The target was an Hpt domain protein from Planctomycetota: MNSAVAAKRVLVSQLLAEDADMRDIVEEFVAGLDARVAELRAAYDRLDWDNLAMFAHRLKGAGGSYGYPDIGRIGAALEADFRVRRGDNFGAAIAELDELVRAARAGLSVR

The starting binder was a nanobody, numbered here sequentially along its chain: EVQLVESGGGVVQPGGSLRLSCVASRIGYDLNLVAWYRQTPGNQRDWLATIDAEGTKYYADSVKGRFTVSRDNAKNTVYLQMNSLRPEDTALYYCRDLAHKYWGQGTLVTVSS

The predicted pose of the binder on its target:
């Protein structure tokens, strides 16, 4: 049954799940995600394709390393688009990133 | 598949210093989030320090002030500088890219008179 629970999604870092010693590192990464989304938005407002591709590339790598593969997947898709100066999916990708950032924060409260 | 390879271990007197190096085994693999661990016989591996691709550094309380993690991206190498070494720092030292579950053979550090 479909419901309006998209805003209640919880994402637990795979890295944190495997190694509790990594909690502070994962928390700092999640705390910085809003700034990463903001720099993508600012670069997109300028149509700065080179910086957009670089920022998306960094998001791809960091998402995978900090144990958030869905964030890494969005980074990879955006990087591919930006390298060919395509931005059609930017709005949808940013909306999904905003949801994943919220979900990642919720996941930090789960043991 | 990628492994990280440690080097720079050896025998040193208490109070001495050593610098460990960590490199990737595969050409073209760029190190990202790299952590250092150590293990003494009969004990589990203890986390020591982590450095991310942008140079942000994290330390376990047990080594703060004595150990420094750093990186040289031009050489694709991560370092662990260990100062003021003590006999209890004697261990096998490992580095690991945190996206991977595999451990290498490590590099042995022995601190003794």
């Amino acid at each position: 049954m479909n419901s309006a629970v998209a805003a209640k999604r919880v994402l637990v870092s795979q890295l944190l799940a495997e190694d509790a010693d990594m909690r502070d590192i994962v928390e700092e990464f999640v705390a910085g995600l809003d700034a990463r989304v903001a720099e993508l938005r600012a670069a997109y407002d300028r149509l700065d394709w080179d910086n957009l591709a670089m920022f998306a590339h960094r998001l791809k790598g960091a998402g995978g390393s900090y144990g958030y593969p869905d964030i890494g997947r969005i980074g990879a898709a955006l990087e591919a688009d930006f390298r060919v100066r395509r931005g059609d999916n930017f709005g949808a990708a940013i909306a999904e990133l905003d949801e994943l950032v919220r979900a990642a924060r919720a996941g930090l409260s789960v043991r | 598949e990628v492994q990280l390879v440690e080097s720079g271990g050896g025998v040193v007197q208490p109070g001495g210093s050593l610098r460990l190096s960590c490199v990737a085994s595969r050409i073209g693999y760029d190190l990202n989030l790299v952590a250092w661990y150590r293990q003494t016989p009969g004990n589990q591996r203890d986390w020591l320090a982590t450095i991310d691709a942008e140079g942000t550094k994290y330390y376990a309380d047990s080594v703060k002030g004595r150990f420094t993690v750093s990186r040289d991206n031009a050489k694709n190498t991560v370092y662990l500088q260990m100062n003021s070494l003590r006999p209890e720092d004697t261990a096998l030292y490992y580095c690991r890219d945190l996206a991977h579950k595999y451990w290498g053979q490590g590099t042995l550090v022995t601190v003794s008179s």

The site was a largely helical face of the target, where the nonpolar Leu15, Met22 and Ile25 lay among the acidic Glu18, Asp19, Asp21 and Glu28, with Ser65 and Tyr66 alongside. The nanobody engaged it through all three CDR loops and the framework residues Tyr37 and Trp47. Each variant was compared with the reference, the best design up to that point. Nothing here was measured; every structure and effect is a prediction.

## Asn32 to His

Mutating Asn32 to His in CDR1 was expected to hurt. Asparagine had hydrogen bonded to the target's Ser65, whereas the histidine variant could not be placed reliably on the target. The bulkier ring may have fitted poorly there.

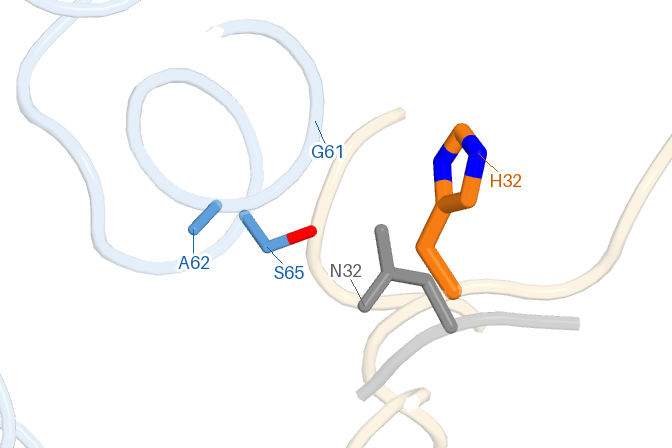
Asn32 to His near the target's Gly61, Ala62 and Ser65, with the old side chain gray, the new one orange and target residues blue. Each close-up shows one of several predicted models, with close polar atoms joined by dashes; some don't hold up in repeat predictions, and the text doesn't count them.

## Asp52 to Lys

Changing Asp52 to Lys in CDR2 ranked worse. The aspartate had accepted a hydrogen bond from the target's Tyr66, a role that lysine's long, positive side chain cannot fill. That may explain why no dependable binding mode emerged.

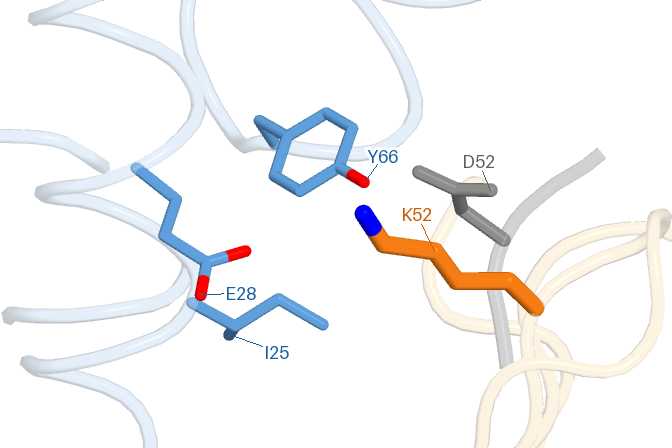
Asp52 to Lys, with the target's Ile25, Glu28 and Tyr66.

## Thr56 to Asn

Thr56 to Asn, also in CDR2, left the ranking essentially unchanged. Neither small polar residue touched the target consistently, although the binder's Tyr58 lost its packing against the target's Glu28. Threonine was retained.

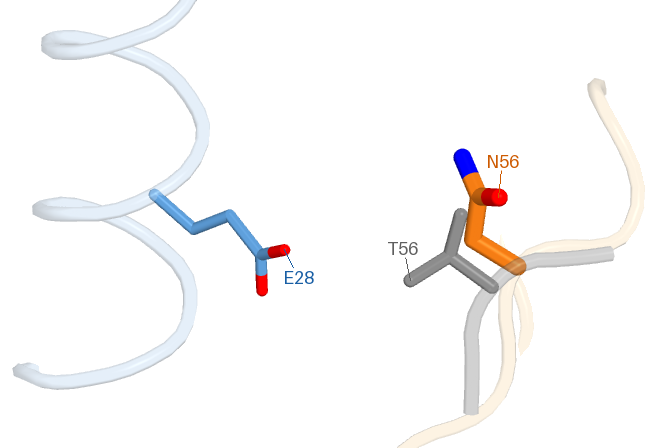
Thr56 to Asn, with the target's Glu28.

## Ala99 to Val

With Ala99 mutated to Val in CDR3, the variant outperformed the starting design in silico and became the reference. Both side chains rested against the target's Ser65, so the benefit may have arisen elsewhere. The binder's Asp52 now leaned on Tyr66, its Tyr58 hydrogen bonded to that same target residue, and its Glu54 reached the target's Arg58. The binder's Leu98, however, lost touch with Met22.

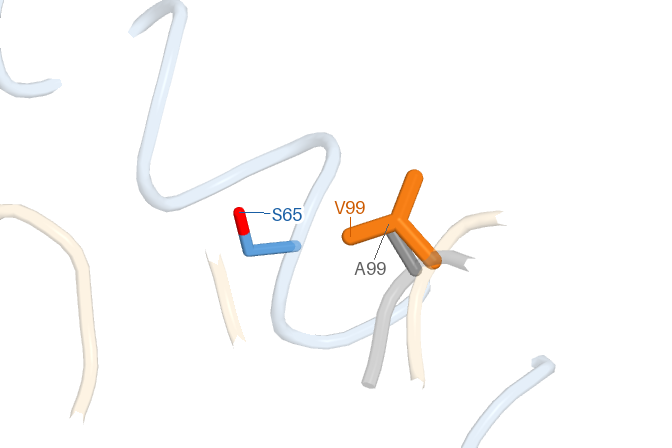
Ala99 to Val beside the target's Ser65.

## Leu98 to Asn

Leu98 to Asn in CDR3 was predicted to boost binding and was carried forward. Asparagine kept leucine's contact with the target's Leu15 and added a hydrogen bond to the backbone of Ser65, which a hydrocarbon side chain cannot make.

The nanobody also shifted. Its Leu33 and Ala35 took over from Thr50 against the target's Ile25, its Trp47 left Met22, and its Tyr37 traded a hydrogen bond with Asp19 for one with the backbone of Asp21. The new bond at position 98 plausibly anchored this arrangement.

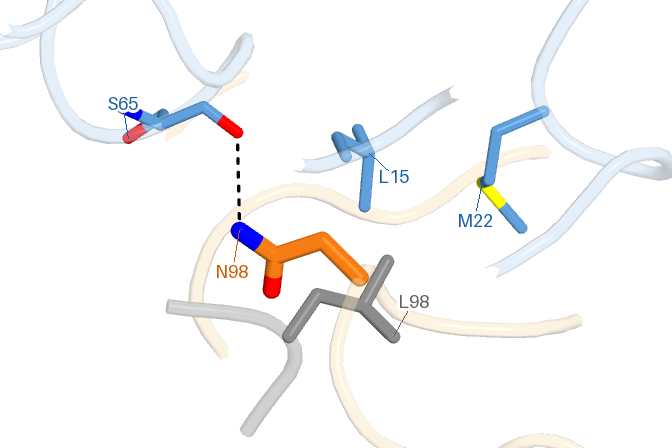
Leu98 to Asn, with the target's Leu15, Met22 and Ser65.

## Tyr58 to Trp

Replacing the binder's Tyr58 with Trp in CDR2 ranked far worse. In the reference, tyrosine lay against the target's Glu28 and Phe29 and hydrogen bonded to Arg36. Tryptophan, larger and without a hydroxyl, sat against Ile25 and Glu28 and bonded to the latter. The nanobody slid, regaining some starting contacts while its Ala35 left Ile25, which suggests that tyrosine helped hold the newer orientation.

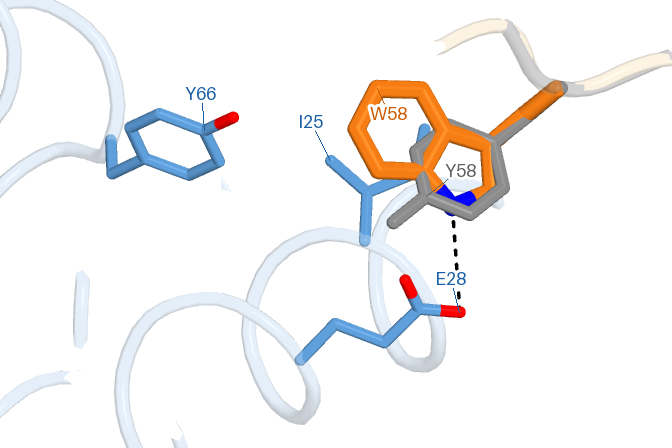
Tyr58 to Trp, with the old binder laid onto the new pose and the target's Ile25, Glu28 and Tyr66 drawn.

## Thr56 to Arg

Thr56 to Arg was predicted to diminish binding sharply. Threonine had only grazed the target's Arg36, and with arginine the complex could not be modelled with confidence. Repulsion between the positive side chains was a likely contributor.

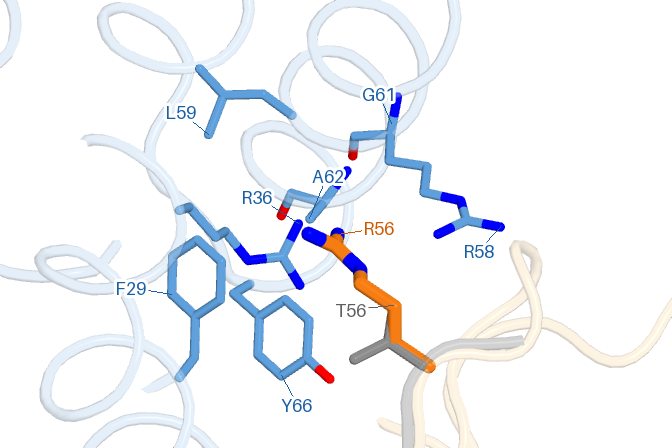
Thr56 to Arg, laid onto the earlier design's pose, with target residues including Phe29, Arg36, Arg58 and Tyr66.

## Asn32 to Gly

The Asn32 to Gly variant underperformed by a wide margin in silico. The hydrogen bond to the target's Ser65 disappeared, and as the nanobody shifted, its Leu33 and Ala35 came away from Ile25. Glycine allows extra backbone freedom, so it may have loosened CDR1 as well as removing a contact.

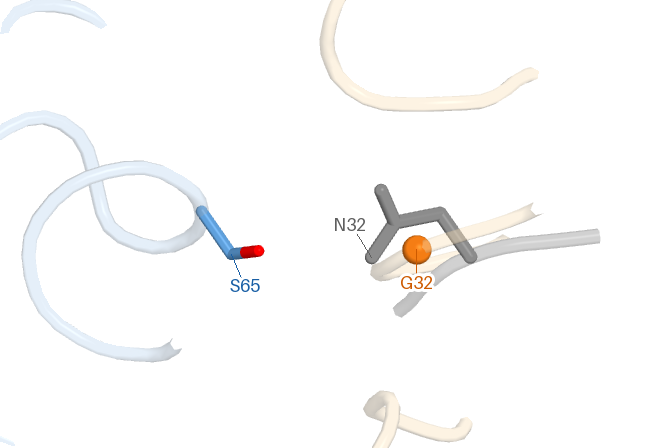
Asn32 to Gly near the target's Ser65.

## Leu33 to Asp

Mutating Leu33 to Asp in CDR1 was expected to hurt badly. Leucine had nestled against the target's Ile25, Ser65 and Tyr66, and without it no reliable placement was found. Burying a carboxylate on this largely nonpolar patch would probably cost hydration with little in return.

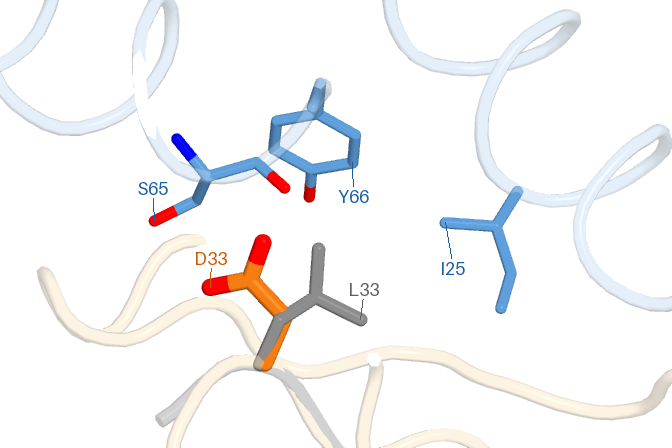
Leu33 to Asp, laid onto the earlier design's pose, with the target's Ile25, Ser65 and Tyr66.

## Thr56 to Arg and Asn98 to Phe

Together, Thr56 to Arg and Asn98 to Phe ranked worse. Arg56 formed a salt bridge with the target's Glu28 but remained near the positive Arg36. Phe98 covered the target's Leu15 and Met22 but could not keep the backbone hydrogen bond to Ser65, and the binder's Leu33 and Ala35 slipped off Ile25. The setback was smaller than with Arg56 alone, so phenylalanine could not simply be blamed.

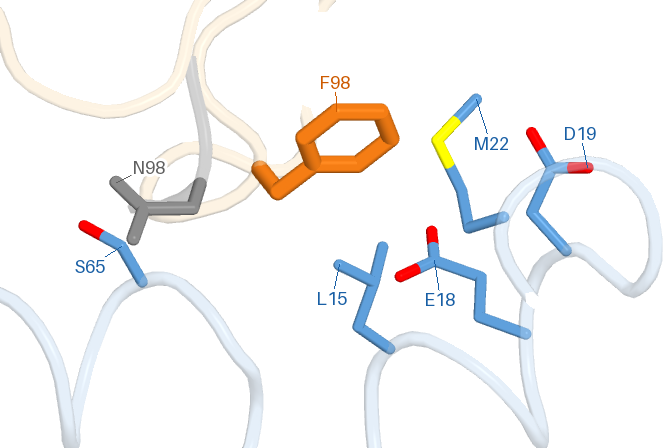
Asn98 to Phe, with the old binder laid onto the new pose and the target's Leu15, Glu18, Asp19, Met22 and Ser65 drawn.

## Leu33 to Val and Asn98 to Tyr

Pairing Leu33 to Val with Asn98 to Tyr underperformed severely in silico, and the position of the nanobody became uncertain. Valine may have been too short for leucine's patch on the target, while tyrosine replaced the compact amide that had bonded to the backbone of Ser65. Their effects could not be separated.

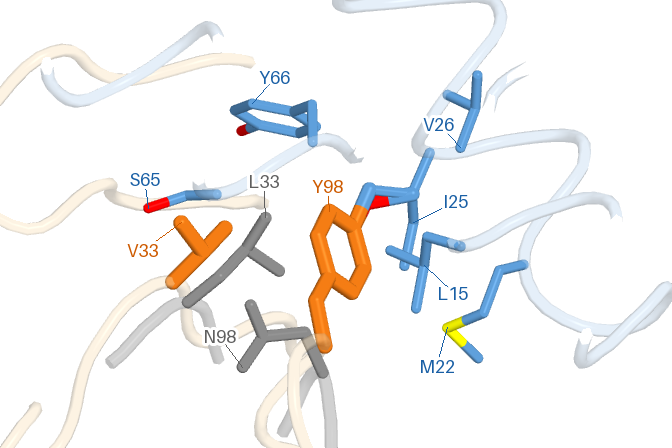
Leu33 to Val and Asn98 to Tyr, with target residues including Leu15, Ile25, Ser65 and Tyr66.

## Asp52 to Thr

A large drop in predicted binding followed Asp52 to Thr. Aspartate had both pressed against and hydrogen bonded to the target's Tyr66; threonine merely brushed it, and the nanobody adopted a different pose. Taken with the lysine result, this suggested a need for the carboxylate.

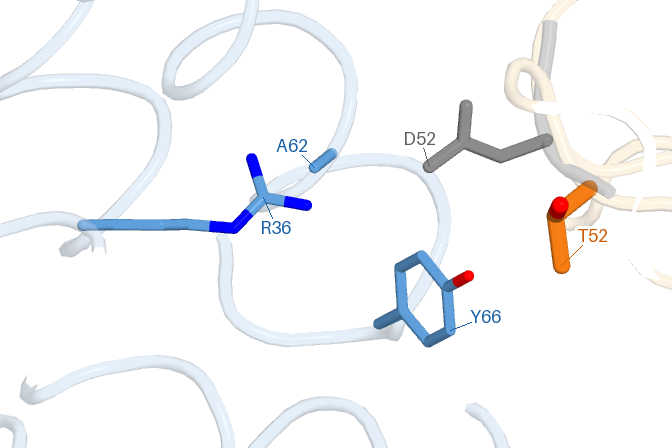
Asp52 to Thr, with the target's Arg36, Ala62 and Tyr66.

## Asn32 to Ser

Asn32 to Ser ranked about level with the reference and was not adopted. Serine made only faint contact with the target's Ser65, so asparagine's hydrogen bond appeared dispensable. Given the histidine and glycine results, having a small polar side chain seemed to matter more.

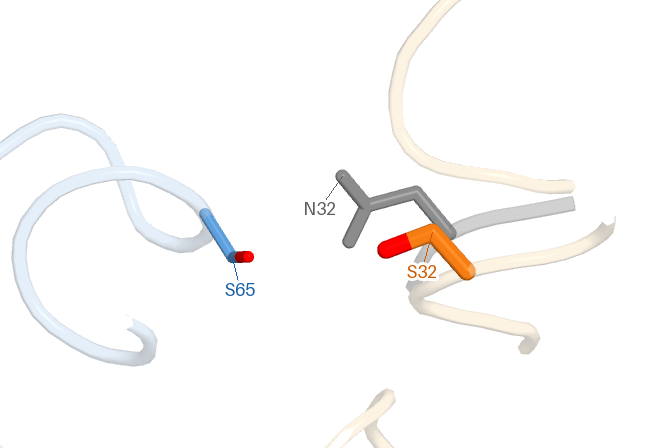
Asn32 to Ser beside the target's Ser65.

## Leu33 to Phe

Leu33 to Phe ranked much worse. The ring kept contact with the target's Ser65 and Tyr66 but met Leu15 instead of Ile25. The nanobody shifted, its Asn32 lost the bond to Ser65, and its Ala35 left Ile25. Hydrophobicity alone was apparently insufficient without leucine's shape.

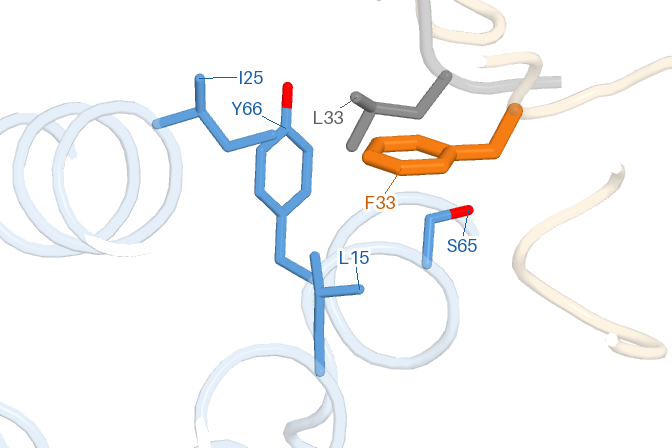
Leu33 to Phe among the target's Leu15, Ile25, Ser65 and Tyr66.

## Leu33 to Arg and Glu54 to Pro

Combining Leu33 to Arg with Glu54 to Pro was expected to hurt greatly, and gave no trustworthy model of the complex. Arginine brought charge to leucine's nonpolar patch. Proline constrained CDR2 and removed a glutamate that had lain against the target's Arg58 and Gly61. Either mutation could have been responsible.

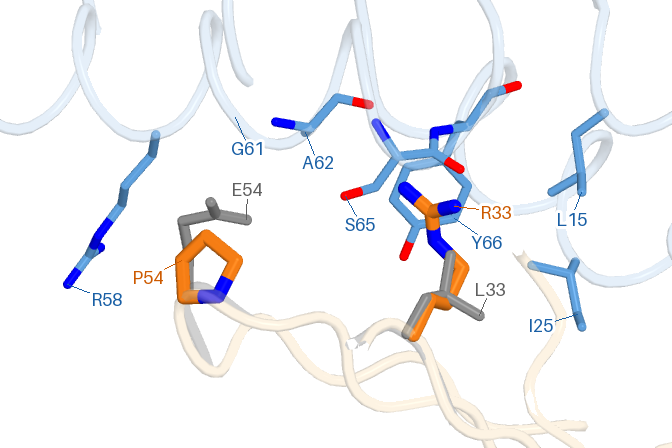
Leu33 to Arg and Glu54 to Pro, laid onto the earlier design's pose, with target residues including Ile25, Arg58, Gly61, Ser65 and Tyr66.

## Lys57 to Thr and Val99 to Lys

Lys57 to Thr in CDR2 with Val99 to Lys in CDR3 outperformed the reference in silico, and both were kept. Val99 had by then lost its contact with the target's Ser65, and neither position engaged the target consistently before or after mutation. The contacts therefore did not explain the gain, and neither mutation could be credited alone.

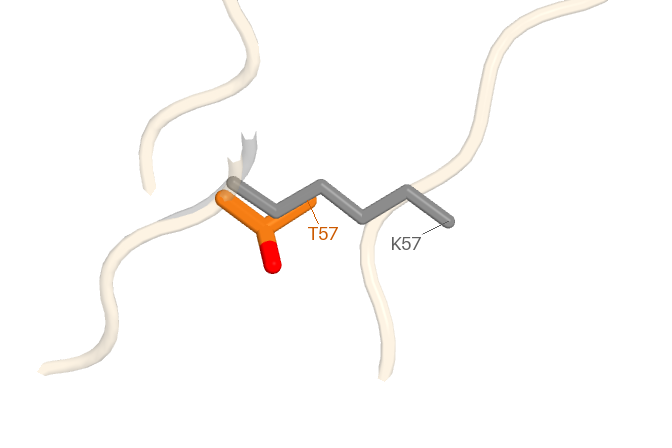
Lys57 to Thr, with no target residue close enough to be drawn.

## Thr56 to Arg in the new reference

In this background, Thr56 to Arg ranked far worse. Where threonine had skimmed the target's Arg36, arginine crowded against it. A new salt bridge to the target's Glu39 apparently failed to offset the repulsion.

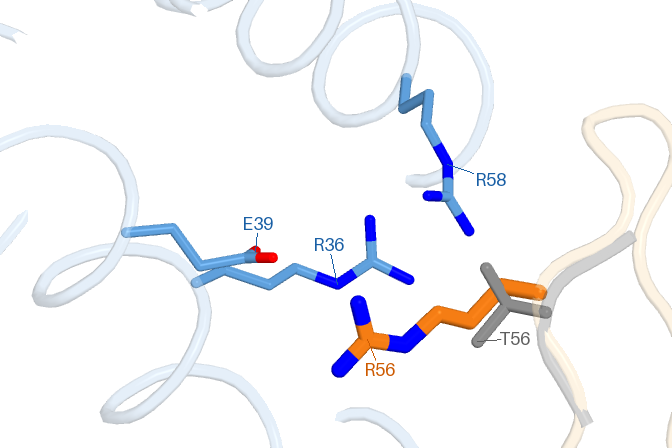
Thr56 to Arg, with the target's Arg36, Glu39 and Arg58.

## What the predictions favored

The best design carried Lys57 to Thr, Leu98 to Asn and Ala99 to Lys, the last by way of valine. It ranked far better than the start, although its interface was modelled with only moderate confidence.

Its sequence was: EVQLVESGGGVVQPGGSLRLSCVASRIGYDLNLVAWYRQTPGNQRDWLATIDAEGTTYYADSVKGRFTVSRDNAKNTVYLQMNSLRPEDTALYYCRDNKHKYWGQGTLVTVSS

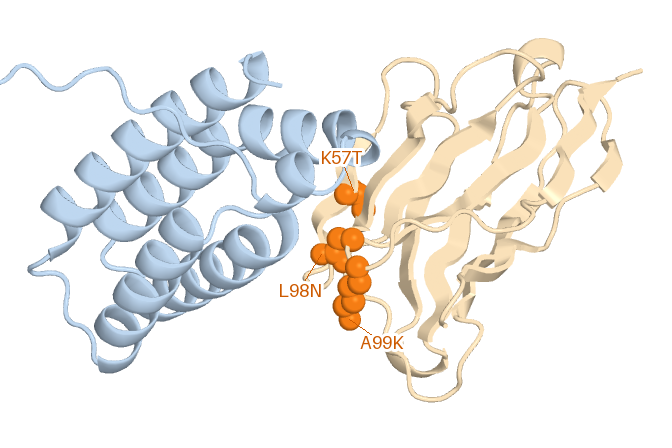
The final complex, with the target pale blue, the binder pale orange and side chains that differ from the start as orange spheres.

The predictions favored a binder with leucine at position 33, fitted against the target's Ile25, Ser65 and Tyr66, and a small polar neighbor at 32. At 98 they favored asparagine, which touched the target's Leu15 while bonding to the backbone of Ser65. In CDR2 they preferred Asp52, which lay against the target's Tyr66 and formed a salt bridge with Arg36 in the final model, and Tyr58, which contacted Glu28 and Phe29 and hydrogen bonded to Arg36.

The binder's Arg96 formed salt bridges with the target's Asp19 and Asp21, and its Tyr37, Trp47, Lys101 and Trp103 also lined the acidic stretch from Glu18 to Glu28, though none was tested by mutation.

The changes to avoid, according to the predictions, were charge or a different shape at binder position 33, glycine or histidine at 32, loss of the carboxylate at 52, tryptophan at 58, and arginine at 56, close to the target's own Arg36.